# Replacements in a minibinder against a TrkA C-terminal domain-containing protein

The target is a TrkA C-terminal domain-containing protein from Pseudoalteromonas.

Target sequence: MTLHIFDIEIVEYTLSDVSRVSGRSLSHAALPESVVVAMFTRGPSIIPPRGSTKLKPNDHLFVVLKPDNRPFVDLVFTATDKTNHQDSHLAHNELKVKGVTLVGDIFYSYHMQIDAPEEISLEEVINQKLSGEVSKGDIVVIGNVQIRVITMVHTRIVTIGLKYLNNPEKRLLKP

Starting binder: SLSDEEFEKFEEIAKENSEEALKRNLDEEEAFEFAMRFVEENGMDDFEDVATYLALFLFLFRRNQ

Backbone model:
């Protein structure tokens, strides 16, 4: 029996001048949990990625992910200011991110609006809404976004799930 | 996240294994399976380690094909 410890894909992205992520650091990309930017090249150089690494046009990224995350990662690395299809995958699927992810970074990468200060983490949002009494599986609803606690270590919220509660397309049909 | 030392270690391993795959005249699919076999045989079970090694292997294999 062959054990497949990882069900993974290697996906390559070349960043364009108009890519929304160009000029941002990896720590602000709001990548899904378990997605790894394994390396990238900049001209002839192989560059080890760091959270503080700022991405630039023409960077060639090697990203390792499970297939379920591919549509989210495509949004992070290929979306431009002209991208207007961000809701189709998010309308039906939960995005899983680290608890330290900032509210503003979620909006920047996925156009998902959470009514909270952009500079605070999703963990902080949950702690404020639940007055610091947080357990695995707890849910906070802000507007049409459900924020779910997936994993914790002690009092820290490590992984958070985000999804829309209502189909955004139905909101465009108001009388 | 990998330290500089860890990344350099995987780069060296990936270089050695990509050179062996080229020496064996493997195509890209065969080379990837060769790289995955190394992962299994060496008990590499950390996702970031495996991801880094495989990406470096694939890049170096393609560049030297």
């Amino acid at each position: 029996m062959t054990l497949h410890i990882f069900d993974i894909e290697i996906v390559e992205y070349t960043l364009s001048d108009v890519s929304r992520v160009s000029g941002r650091s990896l720590s602000h990309a709001a990548l899904p949990e378990s997605v790894v930017v394994a390396m990238f090249t900049r001209g002839p150089s192989i560059i080890p990625p760091r959270g503080s690494t700022k991405l630039k046009p023409n960077d060639h990224l090697f990203v390792v992910l499970k297939p379920d995350n591919r549509p989210f990662v495509d949004l992070v690395f290929t979306a431009t200011d002209k991208t207007n299809h961000q809701d189709s995958h998010l309308a039906h699927n939960e995005l899983k991110v680290k608890g330290v992810t900032l509210v503003g970074d979620i909006f920047y990468s996925y156009h998902m609006q959470i009514d909270a200060p952009e500079e605070i983490s999703l963990e902080e949002v949950i702690n404020q809404k639940l007055s610091g009494e947080v357990s695995k599986g707890d849910i906070v609803v802000i507007g049409n976004v459900q924020i779910r606690v997936i994993t914790m270590v002690h009092t820290r919220i490590v992984t958070i799930g985000l999804k829309y509660l209502n189909n955004p397309e139905k909101r465009l049909l108001k009388p | 996240s990998l330290s500089d030392e860890e990344f350099e270690k995987f780069e060296e391993i990936a270089k050695e294994n990509s050179e062996e795959a080229l020496k064996r005249n493997l195509d890209e699919e065969e080379a990837f399976e060769f790289a995955m076999r190394f992962v299994e045989e060496n008990g590499m079970d950390d996702f970031e380690d495996v991801a880094t090694y495989l990406a470096l292997f694939l890049f170096l294999f393609r560049r030297n094909q």

All structures and outcomes here are computed, and none is measured in an experiment.

## 1. S3D and F59M

The mutant combining S3D in the binder's N-terminal loop with F59M in helix 3 ranks lower than the start, which is kept. Binder F59 lies against target M39, T41, I46 and F62, and methionine loses T41, perhaps because a flexible chain covers this patch less well than a ring. S3D gives up a faint contact with target R50, so either replacement could be responsible. A new hydrogen bond from binder R63 to the backbone of target P44 does not compensate.

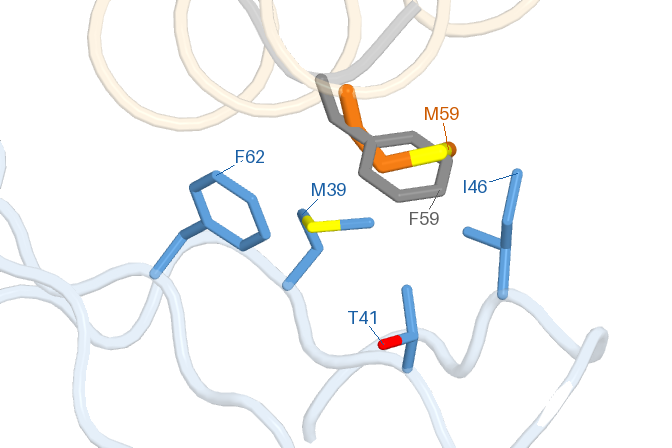
F59M beside target M39, T41, I46 and F62, with the old side chain gray, the new one orange and target residues blue. These views use one predicted model apiece and draw its polar contacts as dashes; the description keeps to bonds found in a majority of the models.

## 2. L2A and M44E

Together, the loop replacements L2A and M44E are expected to hurt, and both are dropped. The backbone hydrogen bond between binder L2 and target R50 disappears, as does the light touch of binder M44 on target F6, a nonpolar neighbour poorly suited to glutamate. These losses seem to outweigh a new contact between binder E48 and target V36.

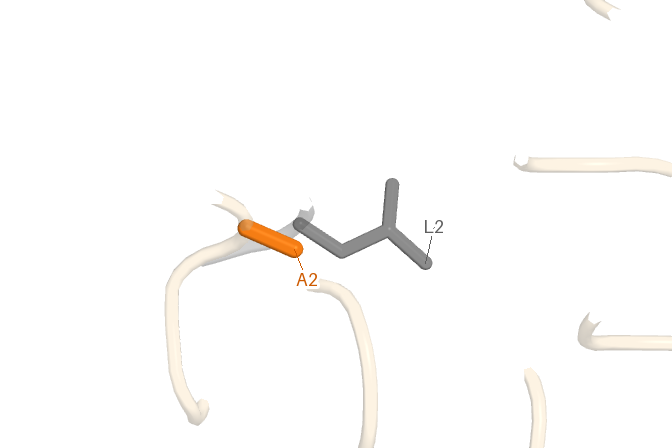
L2A, with no target residue near enough to draw.

## 3. R62A

R62A, in helix 3, comes out far behind in the prediction and is discarded. Alanine cannot keep the arginine's salt bridge with target E12. Binder F32 also loses target I10, and binder A55 loses target F62, which suggests that the charge pair helps seat the surrounding hydrophobic surface.

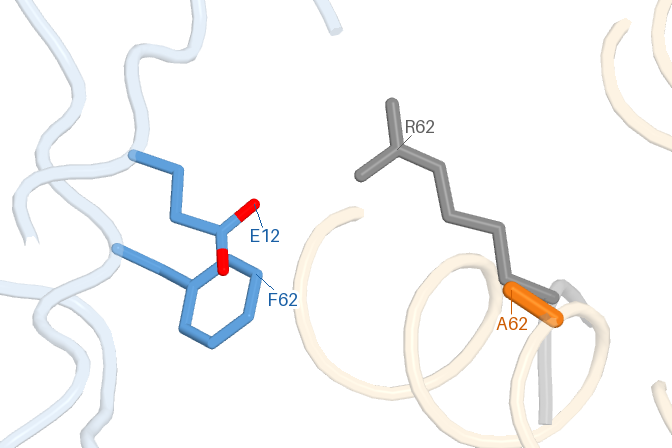
R62A with target E12 and F62.

## 4. T52V and F59H

With T52V and F59H in helix 3, the mutant ranks higher and becomes the best design so far. Binder T52 only grazes target A38, whereas valine, with a methyl in place of the hydroxyl, settles against it. Histidine keeps the phenylalanine's contacts with target M39, T41, I46 and F62. The nonpolar match at A38 is a plausible source of the gain, but the pair does not isolate it.

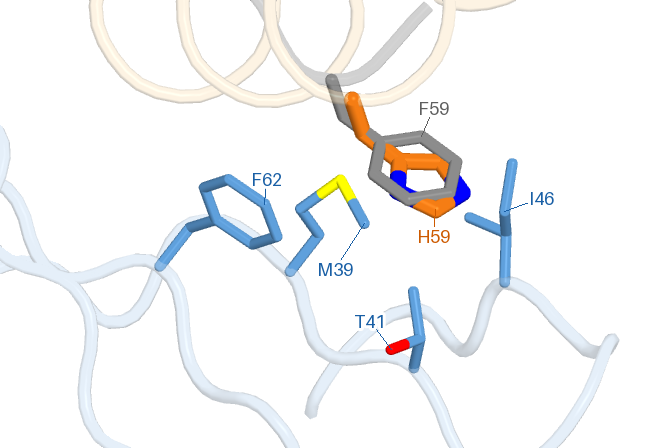
F59H among target M39, T41, I46 and F62.

## 5. A55Y and H59S

A55Y and H59S, both in helix 3, rank far lower than the best design so far and are rejected. Beforehand, binder A55 sits against target M39 and F62, which binder H59 also touches. The mutant cannot be placed reliably on the target, so its contacts are unknown. Tyrosine may crowd a tight spot while serine leaves the neighbouring patch uncovered.

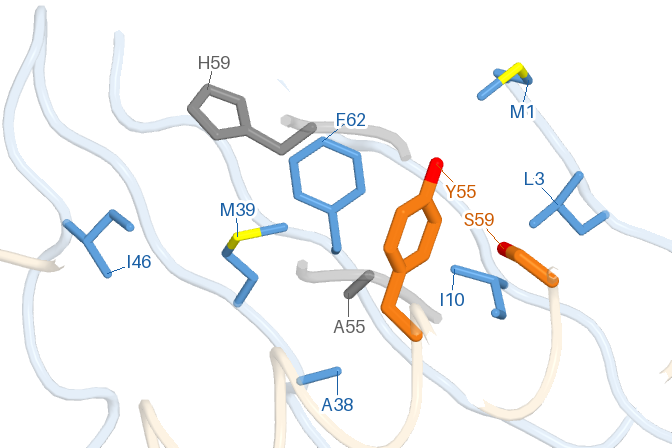
A55Y and H59S with target M1, L3, I10, A38, M39, I46 and F62.

## 6. E29K

E29K in helix 2 leaves the prediction essentially unchanged and is not carried forward. Neither side chain makes a lasting contact with the target, which probably explains why reversing the charge matters so little.

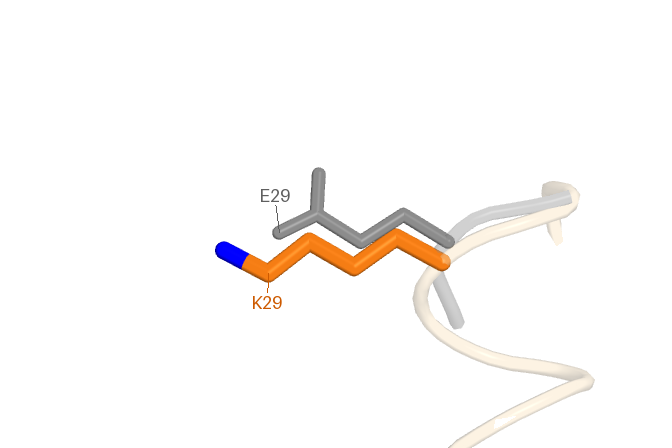
E29K, with no target residue within drawing range.

## 7. D4E and L56F

Pairing D4E in helix 1 with L56F in helix 3 is expected to hurt greatly, so neither stays. Binder D4 forms a salt bridge with target R50, but the longer glutamate hardly meets that arginine despite having the same charge. Phenylalanine at 56 touches target M39 and I46 as leucine does, adding bulk without a new partner. The lost bridge is the visible change, though crowding at 56 may contribute.

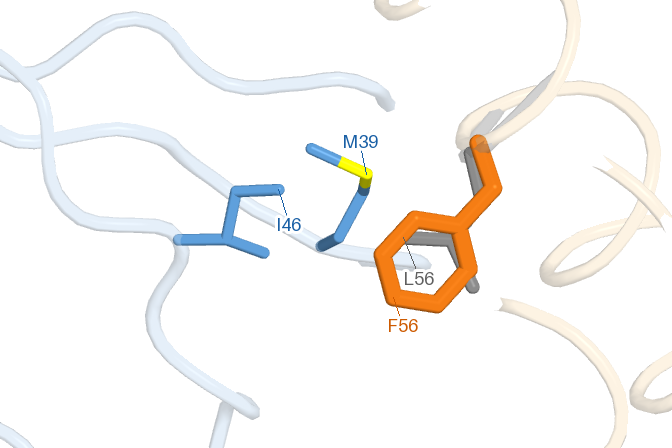
L56F against target M39 and I46.

## 8. F32M

F32M in helix 2 comes out ahead in the prediction and joins T52V and F59H in the best design so far. The phenylalanine rests on target I10, while methionine lies against target M1 and L3. Its flexible, nonpolar chain appears to suit this N-terminal strand of the target. As the only replacement, it accounts for the gain.

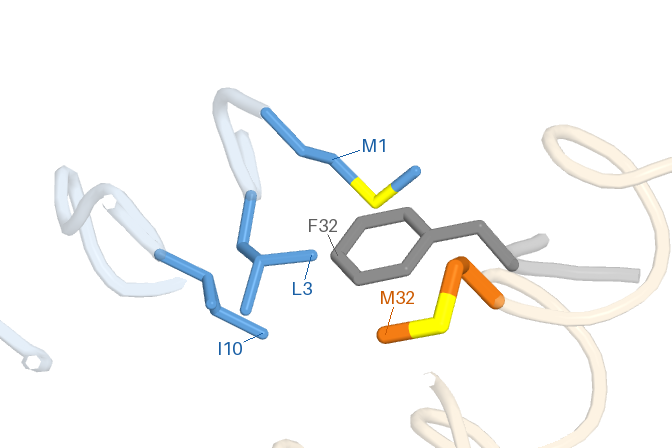
F32M with target M1, L3 and I10.

## 9. L2V and F47W

The mutant carrying L2V in the N-terminal loop and F47W in helix 3 ranks lower and is set aside. Valine preserves the backbone hydrogen bond to target R50. Tryptophan retains target I8, V36 and V64 and adds L65. These contacts do not explain the decline, but they show that touching more residues need not improve a design.

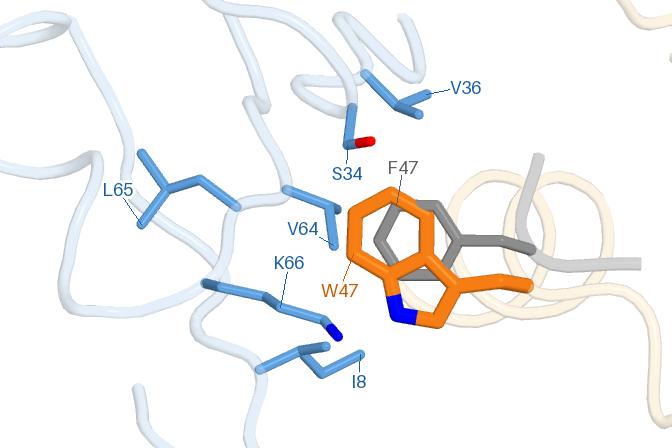
F47W with target I8, S34, V36, V64, L65 and K66.

## 10. E8K and E11Q

E8K and E11Q in helix 1 rank about level with the best design so far, which stands. Binder position 8 has no stable target partner with either charge, and position 11 only brushes target I46 as glutamate or glutamine. Both seem too peripheral for these replacements to matter.

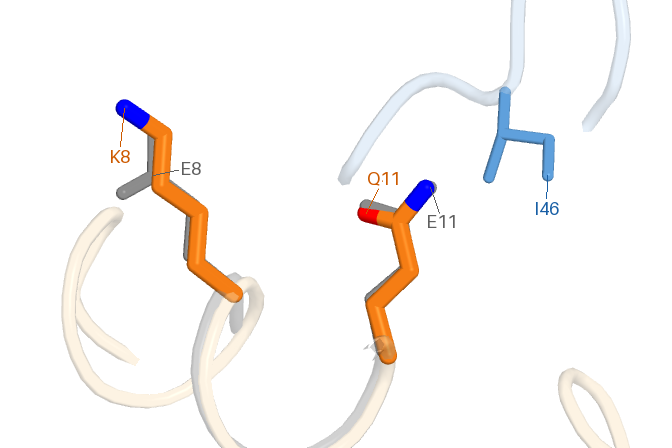
E11Q and E8K, shown with target I46.

## 11. F47W

On its own, F47W in helix 3 comes out behind, so phenylalanine stays. This time tryptophan keeps target I8 and V64 but loses V36. Both mutants containing it rank lower although their contacts differ, which suggests that the larger ring fits this hydrophobic patch less comfortably.

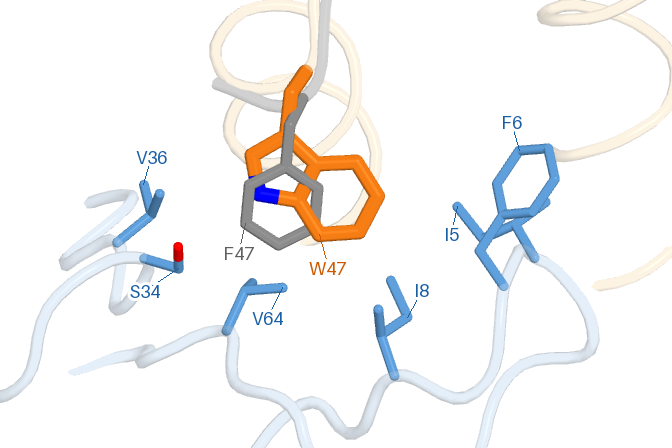
F47W with target I5, F6, I8, S34, V36 and V64.

## 12. A55K and H59A

The helix 3 pair A55K and H59A falls far behind in the prediction and is dropped. No dependable arrangement of the complex emerges. Lysine would bring length and charge to the spot where alanine meets target M39 and F62, while H59A removes the ring next to it. As in mutant 5, the two possible causes cannot be separated.

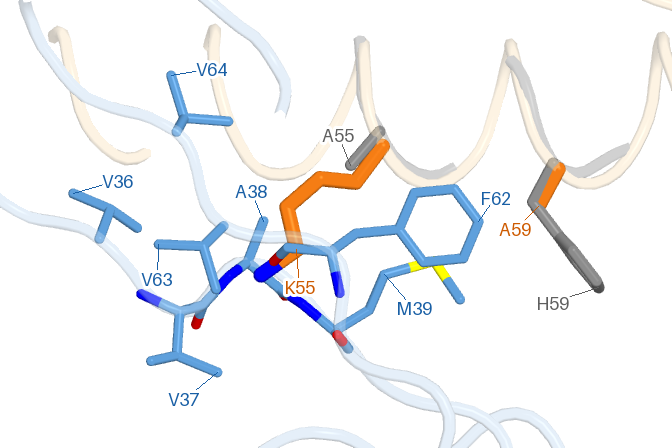
A55K and H59A laid onto the earlier design's pose, with target V36, V37, A38, M39, F62, V63 and V64.

## 13. M36K and H59F

M36K in helix 2 with H59F in helix 3 makes no clear difference, and the pair is not adopted. Lysine at 36 keeps target I5 and F6, presumably through its hydrocarbon stem, but loses L3. Binder E28, M32 and L58 all lose target M1, while binder F47 gains target S34.

Phenylalanine at 59 has the same partners as histidine. Either ring therefore seems acceptable, although opposing effects of the two replacements could be cancelling.

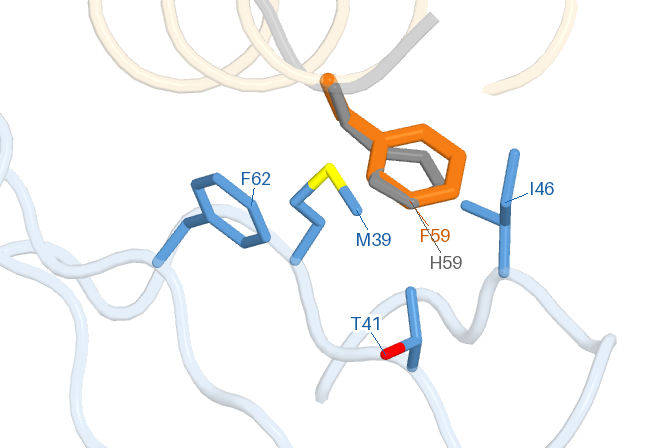
H59F among target M39, T41, I46 and F62.

## 14. S3Q and R62W

Combining S3Q in the N-terminal loop with R62W in helix 3 is expected to hurt badly, and neither is kept. The mutant's position on the target is too uncertain to read contacts from. Binder S3 has only a marginal contact with target R50 to lose, whereas tryptophan cannot reproduce the salt bridge from binder R62 to target E12. Given mutant 3, losing arginine is the likelier cause.

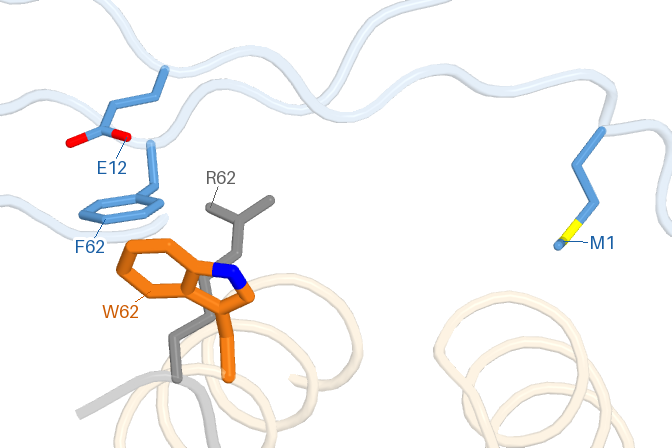
R62W with target M1, E12 and F62.

## 15. F47L and A51V

F47L and A51V, a turn apart in helix 3, rank far lower and are discarded. Leucine at 47 leaves target I8, V36 and V64 for F6, and valine at 51 keeps target V64 but loses V36. Farther off, binder E28 and L58 lose target M1, and binder M36 loses target I5. A smaller side chain at 47 beside a bulkier, branched one at 51 may shift how the binder sits.

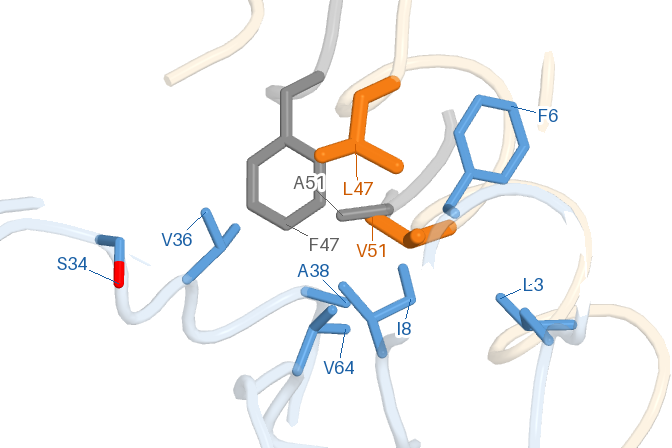
F47L and A51V with target L3, F6, I8, S34, V36, A38 and V64.

## 16. E11M

With E11M in helix 1, the prediction stays about the same, so the best design so far is retained. Methionine turns a glancing contact with target I46 into real packing, but binder A55 loses target M39. The gain and the loss may offset each other.

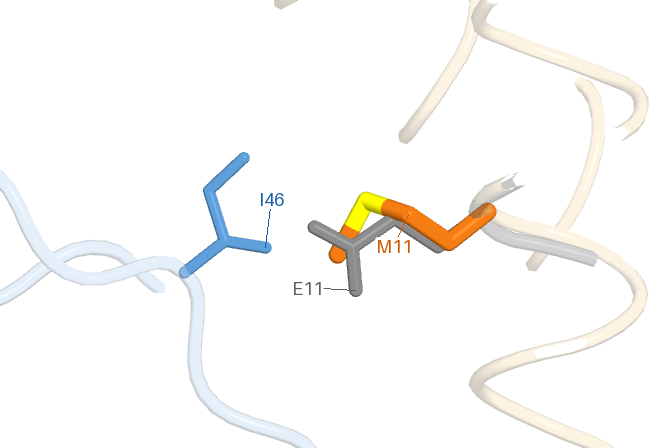
E11M beside target I46.

## The resulting design and the target's preferences

The best design overall carries F32M, T52V and F59H. It ranks far higher than the start, and its interface is predicted with confidence.

Final binder: SLSDEEFEKFEEIAKENSEEALKRNLDEEEAMEFAMRFVEENGMDDFEDVAVYLALFLHLFRRNQ

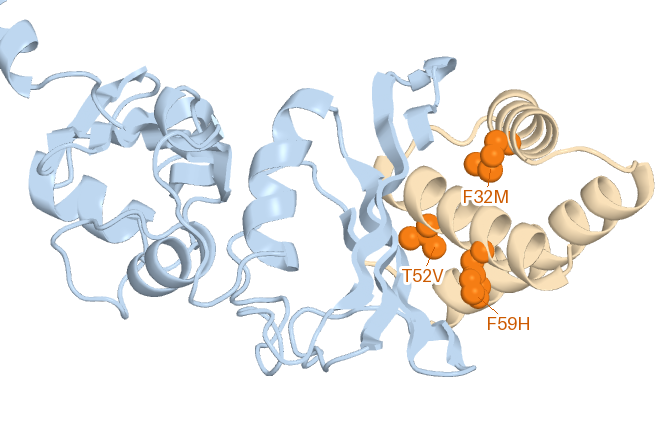
The whole final complex, with the target pale blue, the binder pale orange and the side chains of F32M, T52V and F59H as orange spheres.

The predictions favor a largely nonpolar face on binder helix 3, fitted to the target's strands. Binder F47 covers target I8, V36 and V64, and binder V52 meets target A38. Binder L56 lies on target M39 and I46, and a ring at 59, histidine or phenylalanine, spans those residues plus T41 and F62. Alanine appears to suit binder positions 51 and 55, although the evidence there, as at 52, 56 and 59, comes from paired replacements.

On the flanks, flexible methionine is favored over phenylalanine at binder position 32, facing target M1 and L3, while binder F7, never varied, rests on target M39, I46 and P48. The favored polar anchors are binder R62 with target E12 and, less directly tested, binder D4 and the backbone hydrogen bond at position 2 with target R50.

The predictions argue against removing binder R62, putting tryptophan at 47, shrinking 47 while enlarging 51, enlarging 55 while removing the ring at 59, and lengthening D4 while adding bulk at 56. The replacements tried at the peripheral binder positions 8, 11 and 29 offer no predicted gain.